The site on this acyl carrier protein from Burkholderiales is mostly a problem of charge. Its helices and the loop between them present aspartates and glutamates beside a pair of lysines, with little hydrophobic surface, so an antibody has to offer these groups partners that make up for the water they lose. Nothing here is measured in a lab: the structures and the effect of every swap are computed predictions.

The target sequence: MNASPSQTASLQADTVSDWLVDYLARKLSIDPKKIDTEATFAEYGVDSMIAIVMSGDLSSWAACDLNPTALYEYPSISALSQHICELKGQGALAAGSMA

The starting antibody Fv, numbered sequentially along each chain: VH: QVQLVQSGAEVKKPGASVKVSCKGSGYYFRRFDIHWVRQAPGQRLEWIGEIWPYDGETRYNQKFKGRVTLTVDISASTAYMELSSLRSEDTAVYYCARQRQKGSRFDIWGQGTLVTVSS VL: DVVMTQSPLSLPVTPGEPASISCRSSQSLQDSDGYNYLNWYLQKPGQSPQLLIYGASNRASGVPDRFSGSGSGTDFTLKISRVEAEDVGVYYCMQSFQTPYTFGQGTKVEIK

Backbone model:
């Protein structure tokens, strides 16, 4: 696993994407190069059990409170990474940066 | 918006080299292979090779081995194709394309770069 | 190299009528999981190719449902149920089973 970011630091979407690629590649035992970050988790056979475990591990790593249904709402690595980036940006900059 | 934007048309003499650029925007550039494909006048599309920007790994069509070099500049989100020892039969439109996984399909193509090789 | 053969090479059509394009590969494009590494592209006049179908039968995002693909192994078909004027151009099949990736000759679809 990649090193966990600071609890108050913003996260770049690319960093979250890399973590998710590594995570999914390990869970599915496939070459990370074969992970298409714009494909859906369902296309990779991610079921509800894997999705729950993955969302929990992501929440812990990113130090954010992730909705248990997040992988269905943001059904690709790219969509979920952007969402995490936005959550961390909101938490770090809530007073003034988000209109 | 996801797009690939290529450098402009080139006119070259036989024996010269050409380097075509392909700038990706609107997506995580280093996570998607870039392929190069050419189309000579009246001919079918012809695959040249591919590069994975994350680590620079390449594969080439053996037809072009020794004459083509694919590179990337990750910080500029730009891929390059350099073709050397140009001949008149290398006159073609050169395309870059982004690969998707599951079937290695090319979902986004650059606009094409006409390379004309003439004496 | 895998040889891709399309027929017909020229296909004049009347708007509103169906069209069908055949693509045959010199070897099977099907992997052990049953996936077919066959893609279809349309190159409209003056444009870059655009993806229509991947995996023999899956429509790419934004492709109208009048386009459908079928076939497996070595024999593949692209169908247009009702040809529209915007469908004119050259259609290519491509195999992505093994390098070098190879294209068919193209089928020019035009309004007659």
């Amino acid at each position: 696993m990649n090193a966990s970011p600071s609890q108050t630091a913003s996260l770049q979407a690319d960093t979250v994407s890399d973590w998710l690629v590594d995570y999914l590649a390990r869970k599915l035992s496939i070459d990370p190069k074969k992970i298409d970050t714009e494909a859906t988790f369902a296309e990779y056979g991610v079921d509800s059990m894997i999705a729950i475990v993955m969302s929990g591990d992501l929440s812990s790593w990113a130090a954010c409170d992730l909705n248990p249904t997040a992988l269905y709402e943001y059904p690709s690595i790219s969509a979920l990474s952007q969402h995490i980036c936005e959550l961390k940006g909101q938490g770090a900059l809530a007073a003034g940066s988000m209109a | 918006q996801v797009q690939l934007v290529q450098s402009g048309a080139e006119v070259k003499k036989p024996g010269a080299s050409v380097k075509v650029s392909c700038k990706g925007s609107g997506y995580y550039f280093r996570r998607f292979d870039i392929h190069w494909v050419r189309q000579a006048p009246g001919q079918r599309l012809e695959w040249i090779g591919e590069i994975w920007p994350y680590d620079g790994e390449t594969r080439y069509n053996q037809k072009f081995k020794g004459r083509v070099t694919l590179t990337v500049d990750i910080s500029a989100s730009t891929a390059y194709m350099e073709l050397s020892s140009l001949r008149s039969e290398d006159t073609a439109v050169y395309y870059c394309a982004r690969q998707r996984q599951k079937g290695s399909r090319f979902d986004i193509w650059g606009q094409g770069t006409l390379v004309t090789v003439s004496s | 190299d895998v040889v891709m053969t399309q027929s017909p090479l020229s296909l004049p059509v009347t708007p509103g009528e169906p069209a069908s394009i055949s693509c045959r590969s010199s070897q099977s494009l099907q992997d052990s999981d049953g996936y077919n590494y066959l893609n279809w592209y349309l190159q409209k006049p003056g444009q870059s190719p655009q993806l229509l179908i991947y995996g023999a039968s899956n429509r790419a995002s934004g492709v109208p449902d009048r386009f459908s693909g079928s076939g497996s192994g070595t024999d593949f078909t692209l169908k247009i149920s009702r040809v529209e004027a915007e469908d004119v151009g050259v259609y290519y099949c491509m195999q992505s089973f093994q390098t070098p990736y190879t294209f068919g000759q193209g089928t020019k679809v035009e309004i007659k």

At the start, the heavy chain carries the interface. In CDR-H1, Tyr28 and Arg30 meet the target helix around Asp18, Arg31 lies against target Val21 and Thr37, and Phe32 rests on target Glu38. In CDR-H2, Trp52 and Glu57 engage target Lys33. CDR-H3 brings Arg98, Arg100 and Gln101 to the target loop bearing Asp36 and Glu38.

The first design, heavy-chain Trp52Phe, ranks better and becomes the baseline. Both the old indole and the new phenyl ring lie against target Lys33. The smaller ring may fit more comfortably along the lysine's aliphatic stretch, though the contacts alone do not explain the difference.

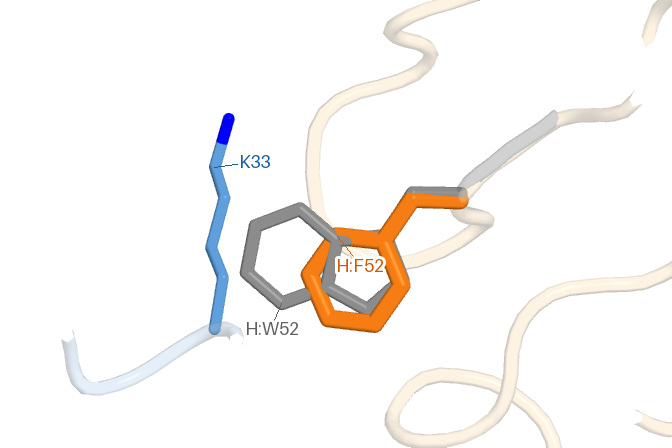
Heavy-chain Trp52Phe beside target Lys33, with the old side chain gray, the new one orange and the target blue. Only one of the repeated predictions is pictured each time, with dashes for its possible hydrogen bonds; some don't hold up in repeat predictions, and the text doesn't count them.

Heavy-chain Arg31Lys/Phe52Asn gives a large predicted loss. In the baseline, Arg31 forms a salt bridge with target Asp18 while leaning on Val21 and Thr37, and Phe52 covers target Lys33. The variant cannot be placed reliably, so its contacts are unknown. Lysine keeps the charge but lacks the broad guanidinium group, and asparagine gives up the ring; either could be responsible.

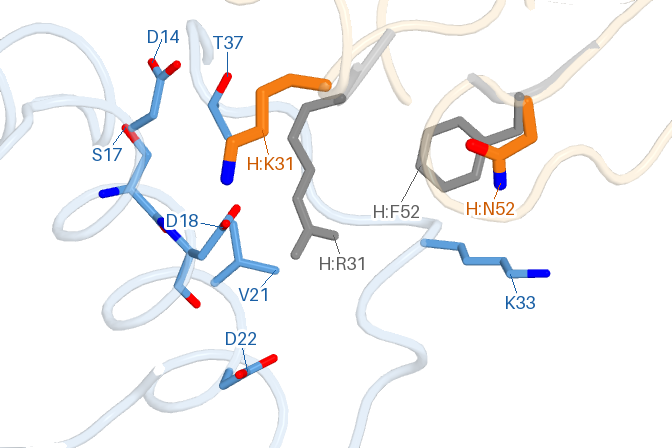
Heavy-chain Arg31Lys/Phe52Asn overlaid on the baseline pose, near target Asp18, Val21, Lys33 and Thr37.

With heavy-chain Phe52Tyr, predicted binding is far weaker. Only a hydroxyl is added to the ring that meets target Lys33, yet no dependable binding mode emerges. Since the larger tryptophan is accommodated here, the likelier trouble is a polar group at the ring's tip rather than overall size.

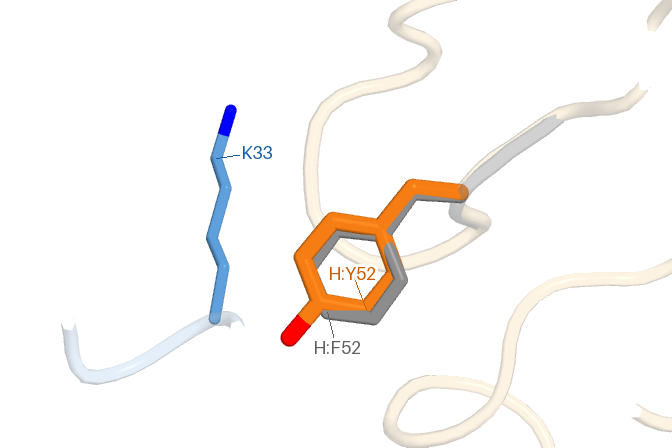
Heavy-chain Phe52Tyr overlaid on the baseline pose, beside target Lys33.

Light-chain Gln30Leu leaves the ranking about level and is not kept. Neither side chain at this CDR-L1 position holds a steady contact with the target. Elsewhere, heavy-chain Gln101 loses its hydrogen bond to the backbone of target Lys33, at no evident cost.

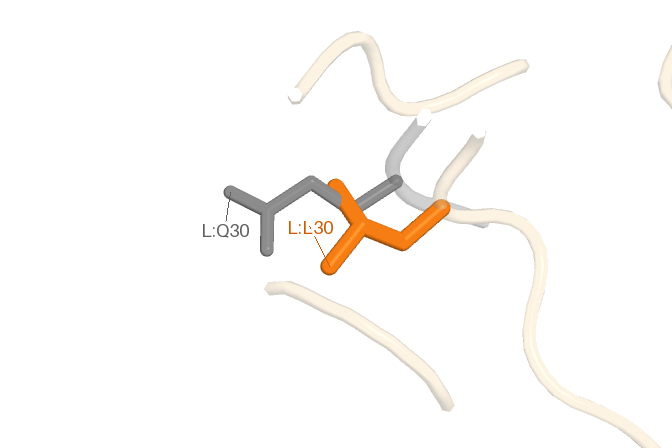
Light-chain Gln30Leu, with no target residue near enough to draw.

Heavy-chain Tyr54Phe/Arg98Gly ranks far worse. Tyr54 only grazes target Asp18 in the baseline, whereas Arg98 forms a salt bridge with target Glu38. Glycine removes that charge and may loosen the base of CDR-H3, which makes it the likelier cause, but the swaps are not separated and the variant's placement is uncertain.

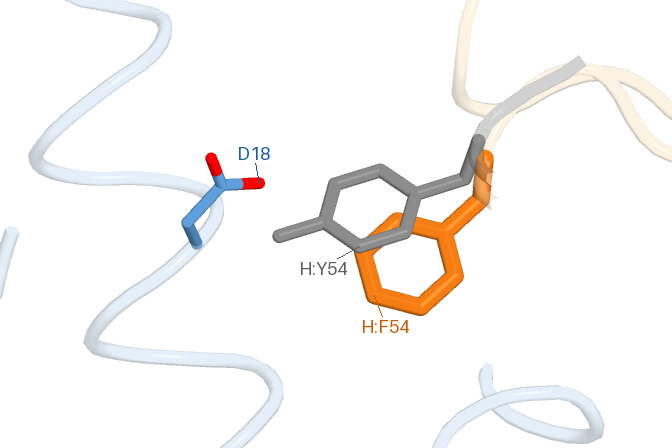
Heavy-chain Tyr54Phe overlaid on the baseline pose, near target Asp18.

The design with heavy-chain Arg31His is a far poorer predicted binder, and here a single swap is responsible. Its geometry is unresolved, but a short, mostly neutral histidine presumably cannot both pair with target Asp18 and reach across Val21 and Thr37 as arginine does.

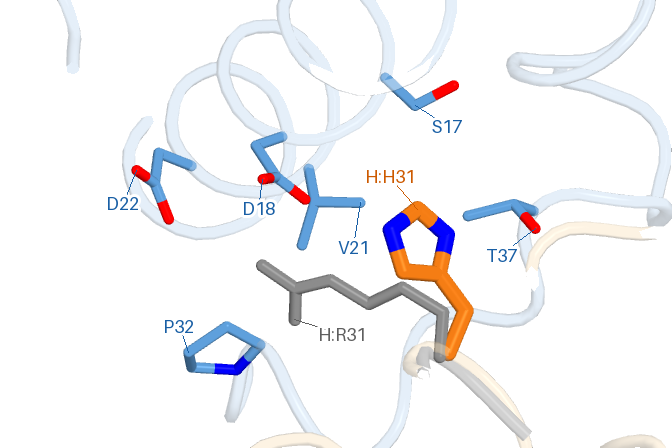
Heavy-chain Arg31His overlaid on the baseline pose, among target Asp18, Val21, Pro32 and Thr37.

Predicted binding is much weaker with heavy-chain Arg100Ser/Lys102Arg. In the baseline, Arg100 lies against target Asp36 and Glu38 and forms salt bridges with both, while Lys102 just brushes target Glu43. The variant has no trustworthy pose. Serine plausibly leaves the acidic loop short of a partner that an arginine two residues along cannot replace.

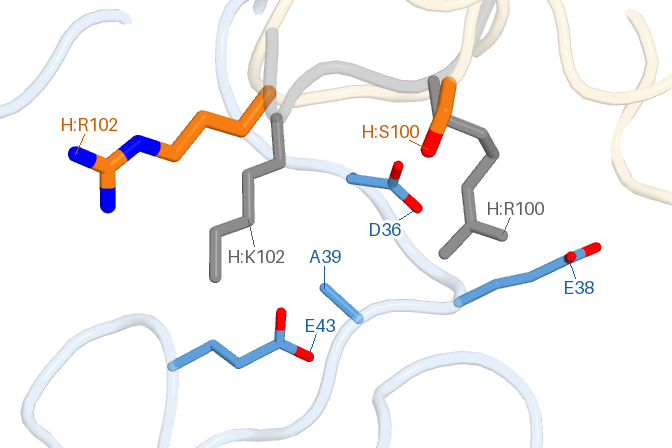
Heavy-chain Arg100Ser/Lys102Arg overlaid on the baseline pose, with target Asp36, Glu38, Ala39 and Glu43.

Heavy-chain Tyr28Lys/Phe52His brings a large predicted loss. Tyr28 had spread over target Asp14, Ser17 and Asp18, hydrogen bonding to the last, and Phe52 had given target Lys33 a nonpolar face. The new contacts cannot be read with confidence, nor the blame divided, but adding positive charge near the acidic helix does not rescue this pair.

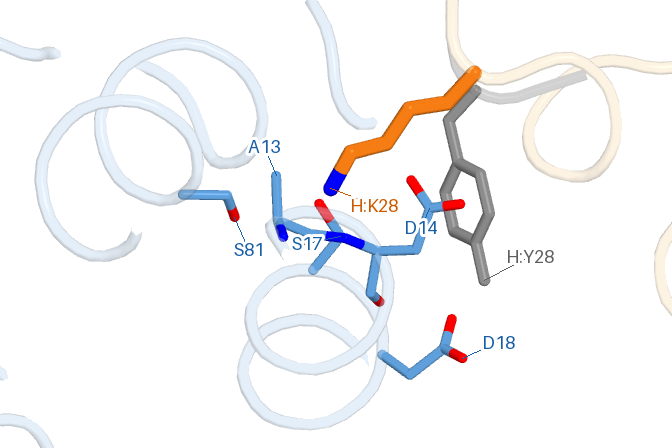
Heavy-chain Tyr28Lys overlaid on the baseline pose, near target Asp14, Ser17 and Asp18.

Heavy-chain Gln99Leu/light-chain Asp33Asn ranks far better and is carried forward as the baseline. Neither position touches the target steadily, before or after. The neighbors change, however: heavy-chain Arg100 gains a hydrogen bond to the backbone of target Glu38, and heavy-chain Gln101 settles against target Ile35 and bonds to its backbone. Leucine may help shape CDR-H3, and asparagine may ease repulsion from an acidic target, but their shares are unknown.

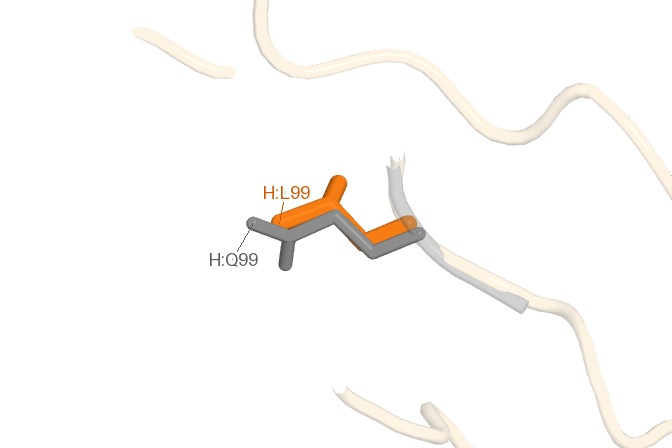
Heavy-chain Gln99Leu, with no target residue within drawing distance.

Heavy-chain Tyr28His/Phe32Arg makes a far poorer predicted binder. In this baseline, Tyr28 rests on target Ser17 and Phe32 on target Glu38; the variant finds no well-defined position. An arginine near Glu38 looks attractive, but heavy-chain Arg98 and Arg100 already serve that carboxylate, and another might crowd them.

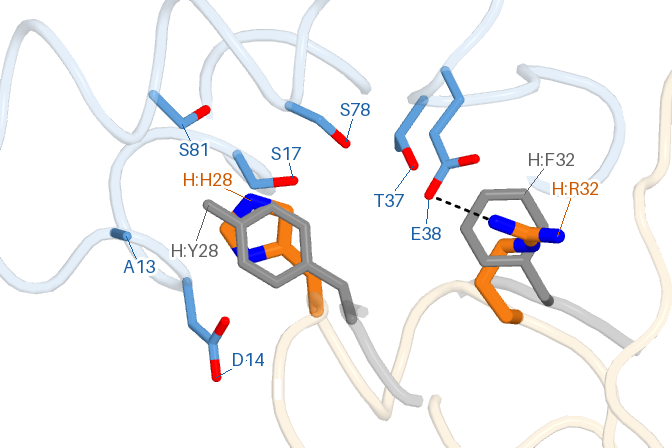
Heavy-chain Tyr28His/Phe32Arg, with target Asp14, Ser17, Thr37 and Glu38.

Heavy-chain Asp33Ser/Tyr54Gln yields a predicted gain and becomes the baseline. Heavy-chain position 33 still has no steady target contact, and glutamine, like tyrosine, only skims target Asp18. CDR-H1 adjusts: Tyr28 gains a hydrogen bond to target Ser81, Arg30 now meets target Asp14 and bonds to its backbone, and Arg31 gives up its salt bridge to target Asp18. Removing another negative charge may help, though that swap is not isolated.

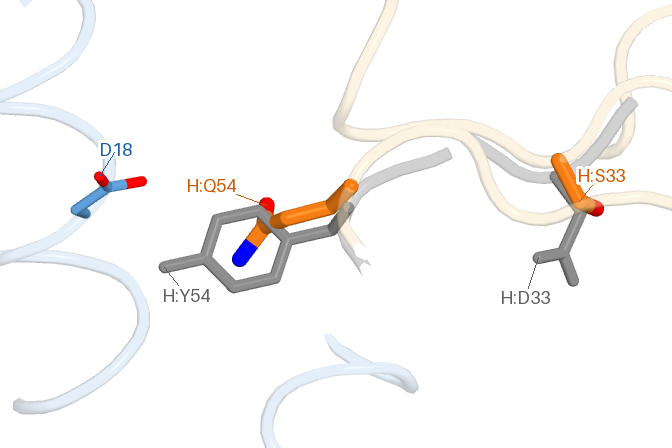
Heavy-chain Asp33Ser/Tyr54Gln, with target Asp18.

With heavy-chain Phe32Ser/Arg100Val, the design ranks far worse. Where phenylalanine lay against target Glu38, serine hardly reaches Thr37 or Glu38. Valine touches target Glu38 and Ala39 but cannot replace the arginine's salt bridges to Asp36 and Glu38. The loop thus loses both cover and charge pairing, which probably explains the result.

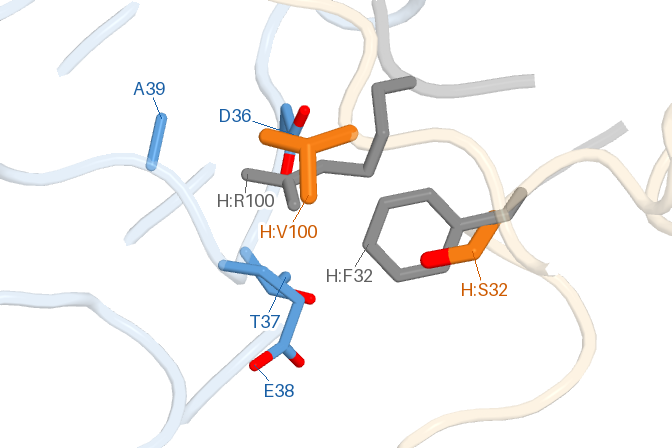
Heavy-chain Phe32Ser/Arg100Val, by target Asp36, Thr37, Glu38 and Ala39.

Heavy-chain Tyr28His/Phe32Tyr leaves predicted binding essentially unchanged, so the baseline stays. His28 lies against target Asp14 and hydrogen bonds to it, replacing tyrosine's contacts with Ala13, Ser17, Ser78 and Ser81. Tyr32 keeps a ring on target Glu38 and adds hydrogen bonds along Asp36, Thr37 and Glu38, while heavy-chain Arg31 loses touch with Thr37. Gains and losses may cancel. Histidine's acceptability here also casts suspicion on the arginine in Tyr28His/Phe32Arg, although the baselines differ.

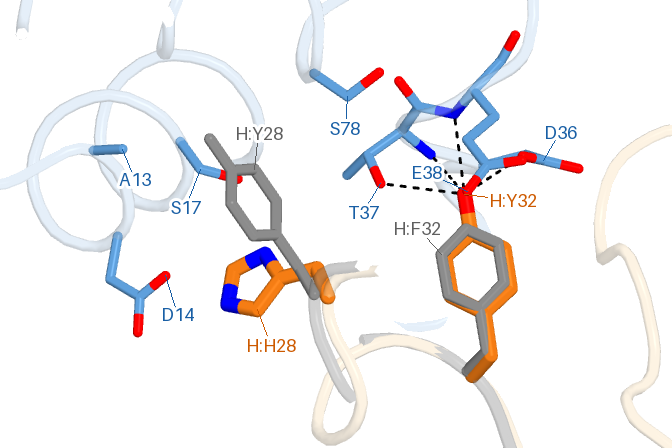
Heavy-chain Tyr28His/Phe32Tyr, with target Asp14, Ser17, Asp36, Thr37 and Glu38.

Heavy-chain Glu57Trp/Lys102Asn produces a large predicted loss. Glu57 had a salt bridge to target Lys33, which tryptophan scarcely contacts. Lys102 by now stretches along target Asp36, Ala39, Glu43 and Tyr44. Asparagine keeps the backbone hydrogen bond to Asp36 and still bonds to Glu43, but no longer lies against Glu43 or Tyr44. The lost charge pair and the shorter reach could both matter.

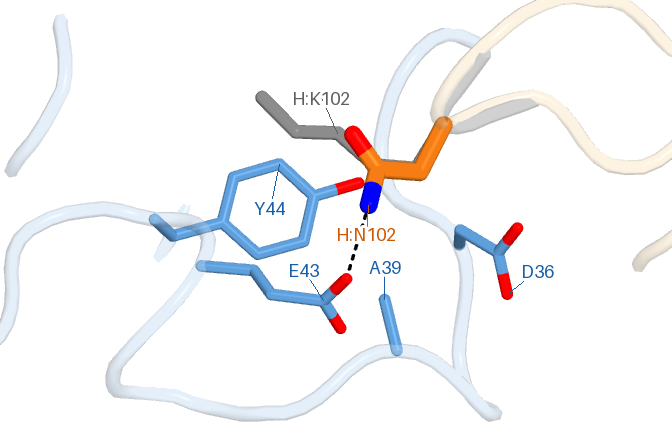
Heavy-chain Lys102Asn, with target Asp36, Ala39, Glu43 and Tyr44.

Heavy-chain Phe32Gln/light-chain Asn33Glu ranks worse. Glutamine trades the ring's contact with target Glu38 for a hydrogen bond to Asp36. The light-chain glutamate makes no steady target contact but restores a negative charge, so either swap could contribute. Heavy-chain Tyr28 also shifts from target Ser78 and Ser81 toward Asp14 and Asp18, as it does with Phe32Ser/Arg100Val and Glu57Trp/Lys102Asn, suggesting that these changes spread across the interface.

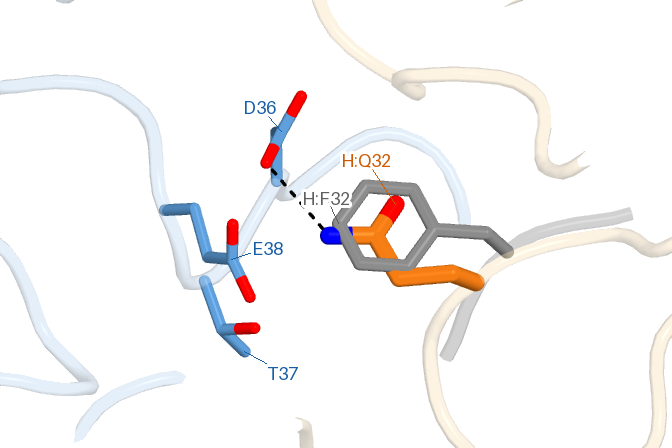
Heavy-chain Phe32Gln, beside target Asp36, Thr37 and Glu38.

The best design of the series combines heavy-chain Asp33Ser/Trp52Phe/Tyr54Gln/Gln99Leu with light-chain Asp33Asn. It ranks far better than the start, and its interface is predicted with confidence.

Its sequence: VH: QVQLVQSGAEVKKPGASVKVSCKGSGYYFRRFSIHWVRQAPGQRLEWIGEIFPQDGETRYNQKFKGRVTLTVDISASTAYMELSSLRSEDTAVYYCARLRQKGSRFDIWGQGTLVTVSS VL: DVVMTQSPLSLPVTPGEPASISCRSSQSLQDSNGYNYLNWYLQKPGQSPQLLIYGASNRASGVPDRFSGSGSGTDFTLKISRVEAEDVGVYYCMQSFQTPYTFGQGTKVEIK

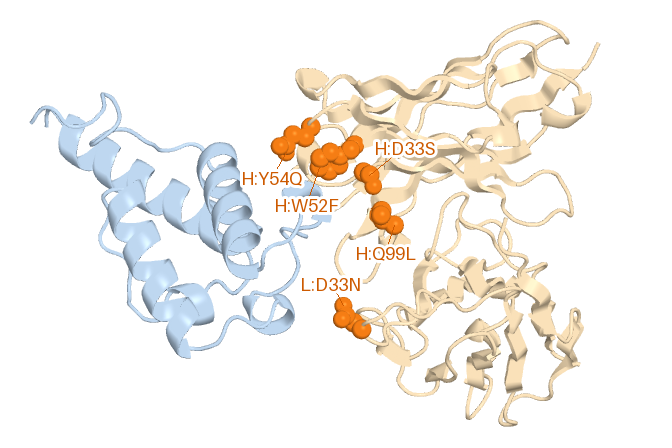
The whole final complex, with the target pale blue, the binder pale orange and the side chains that differ from the start as orange spheres.

The predictions favor a heavy chain that matches this target's charges where they lie. That means arginines at 98 and 100 for the target's Asp36 and Glu38 loop, Arg30 for target Asp14 and Asp18, and acidic side chains at 55 and 57 for target Lys33. Long side chains also suit the surface: heavy-chain Arg31, Gln101 and Lys102 lie along it and hydrogen bond to its backbone. Rings complete the fit, with phenylalanine preferred at heavy-chain 52, phenylalanine or perhaps tyrosine at 32, and tyrosine or perhaps histidine at 28.

Away from direct contact, the predictions lean toward leucine at heavy-chain 99 and neutral residues at position 33 of both chains, though that evidence comes from paired swaps. They disfavor polar side chains at heavy-chain 52, histidine at heavy-chain 31, and designs that give up the ring at heavy-chain 32 or the salt bridges to target Lys33, Asp36 and Glu38.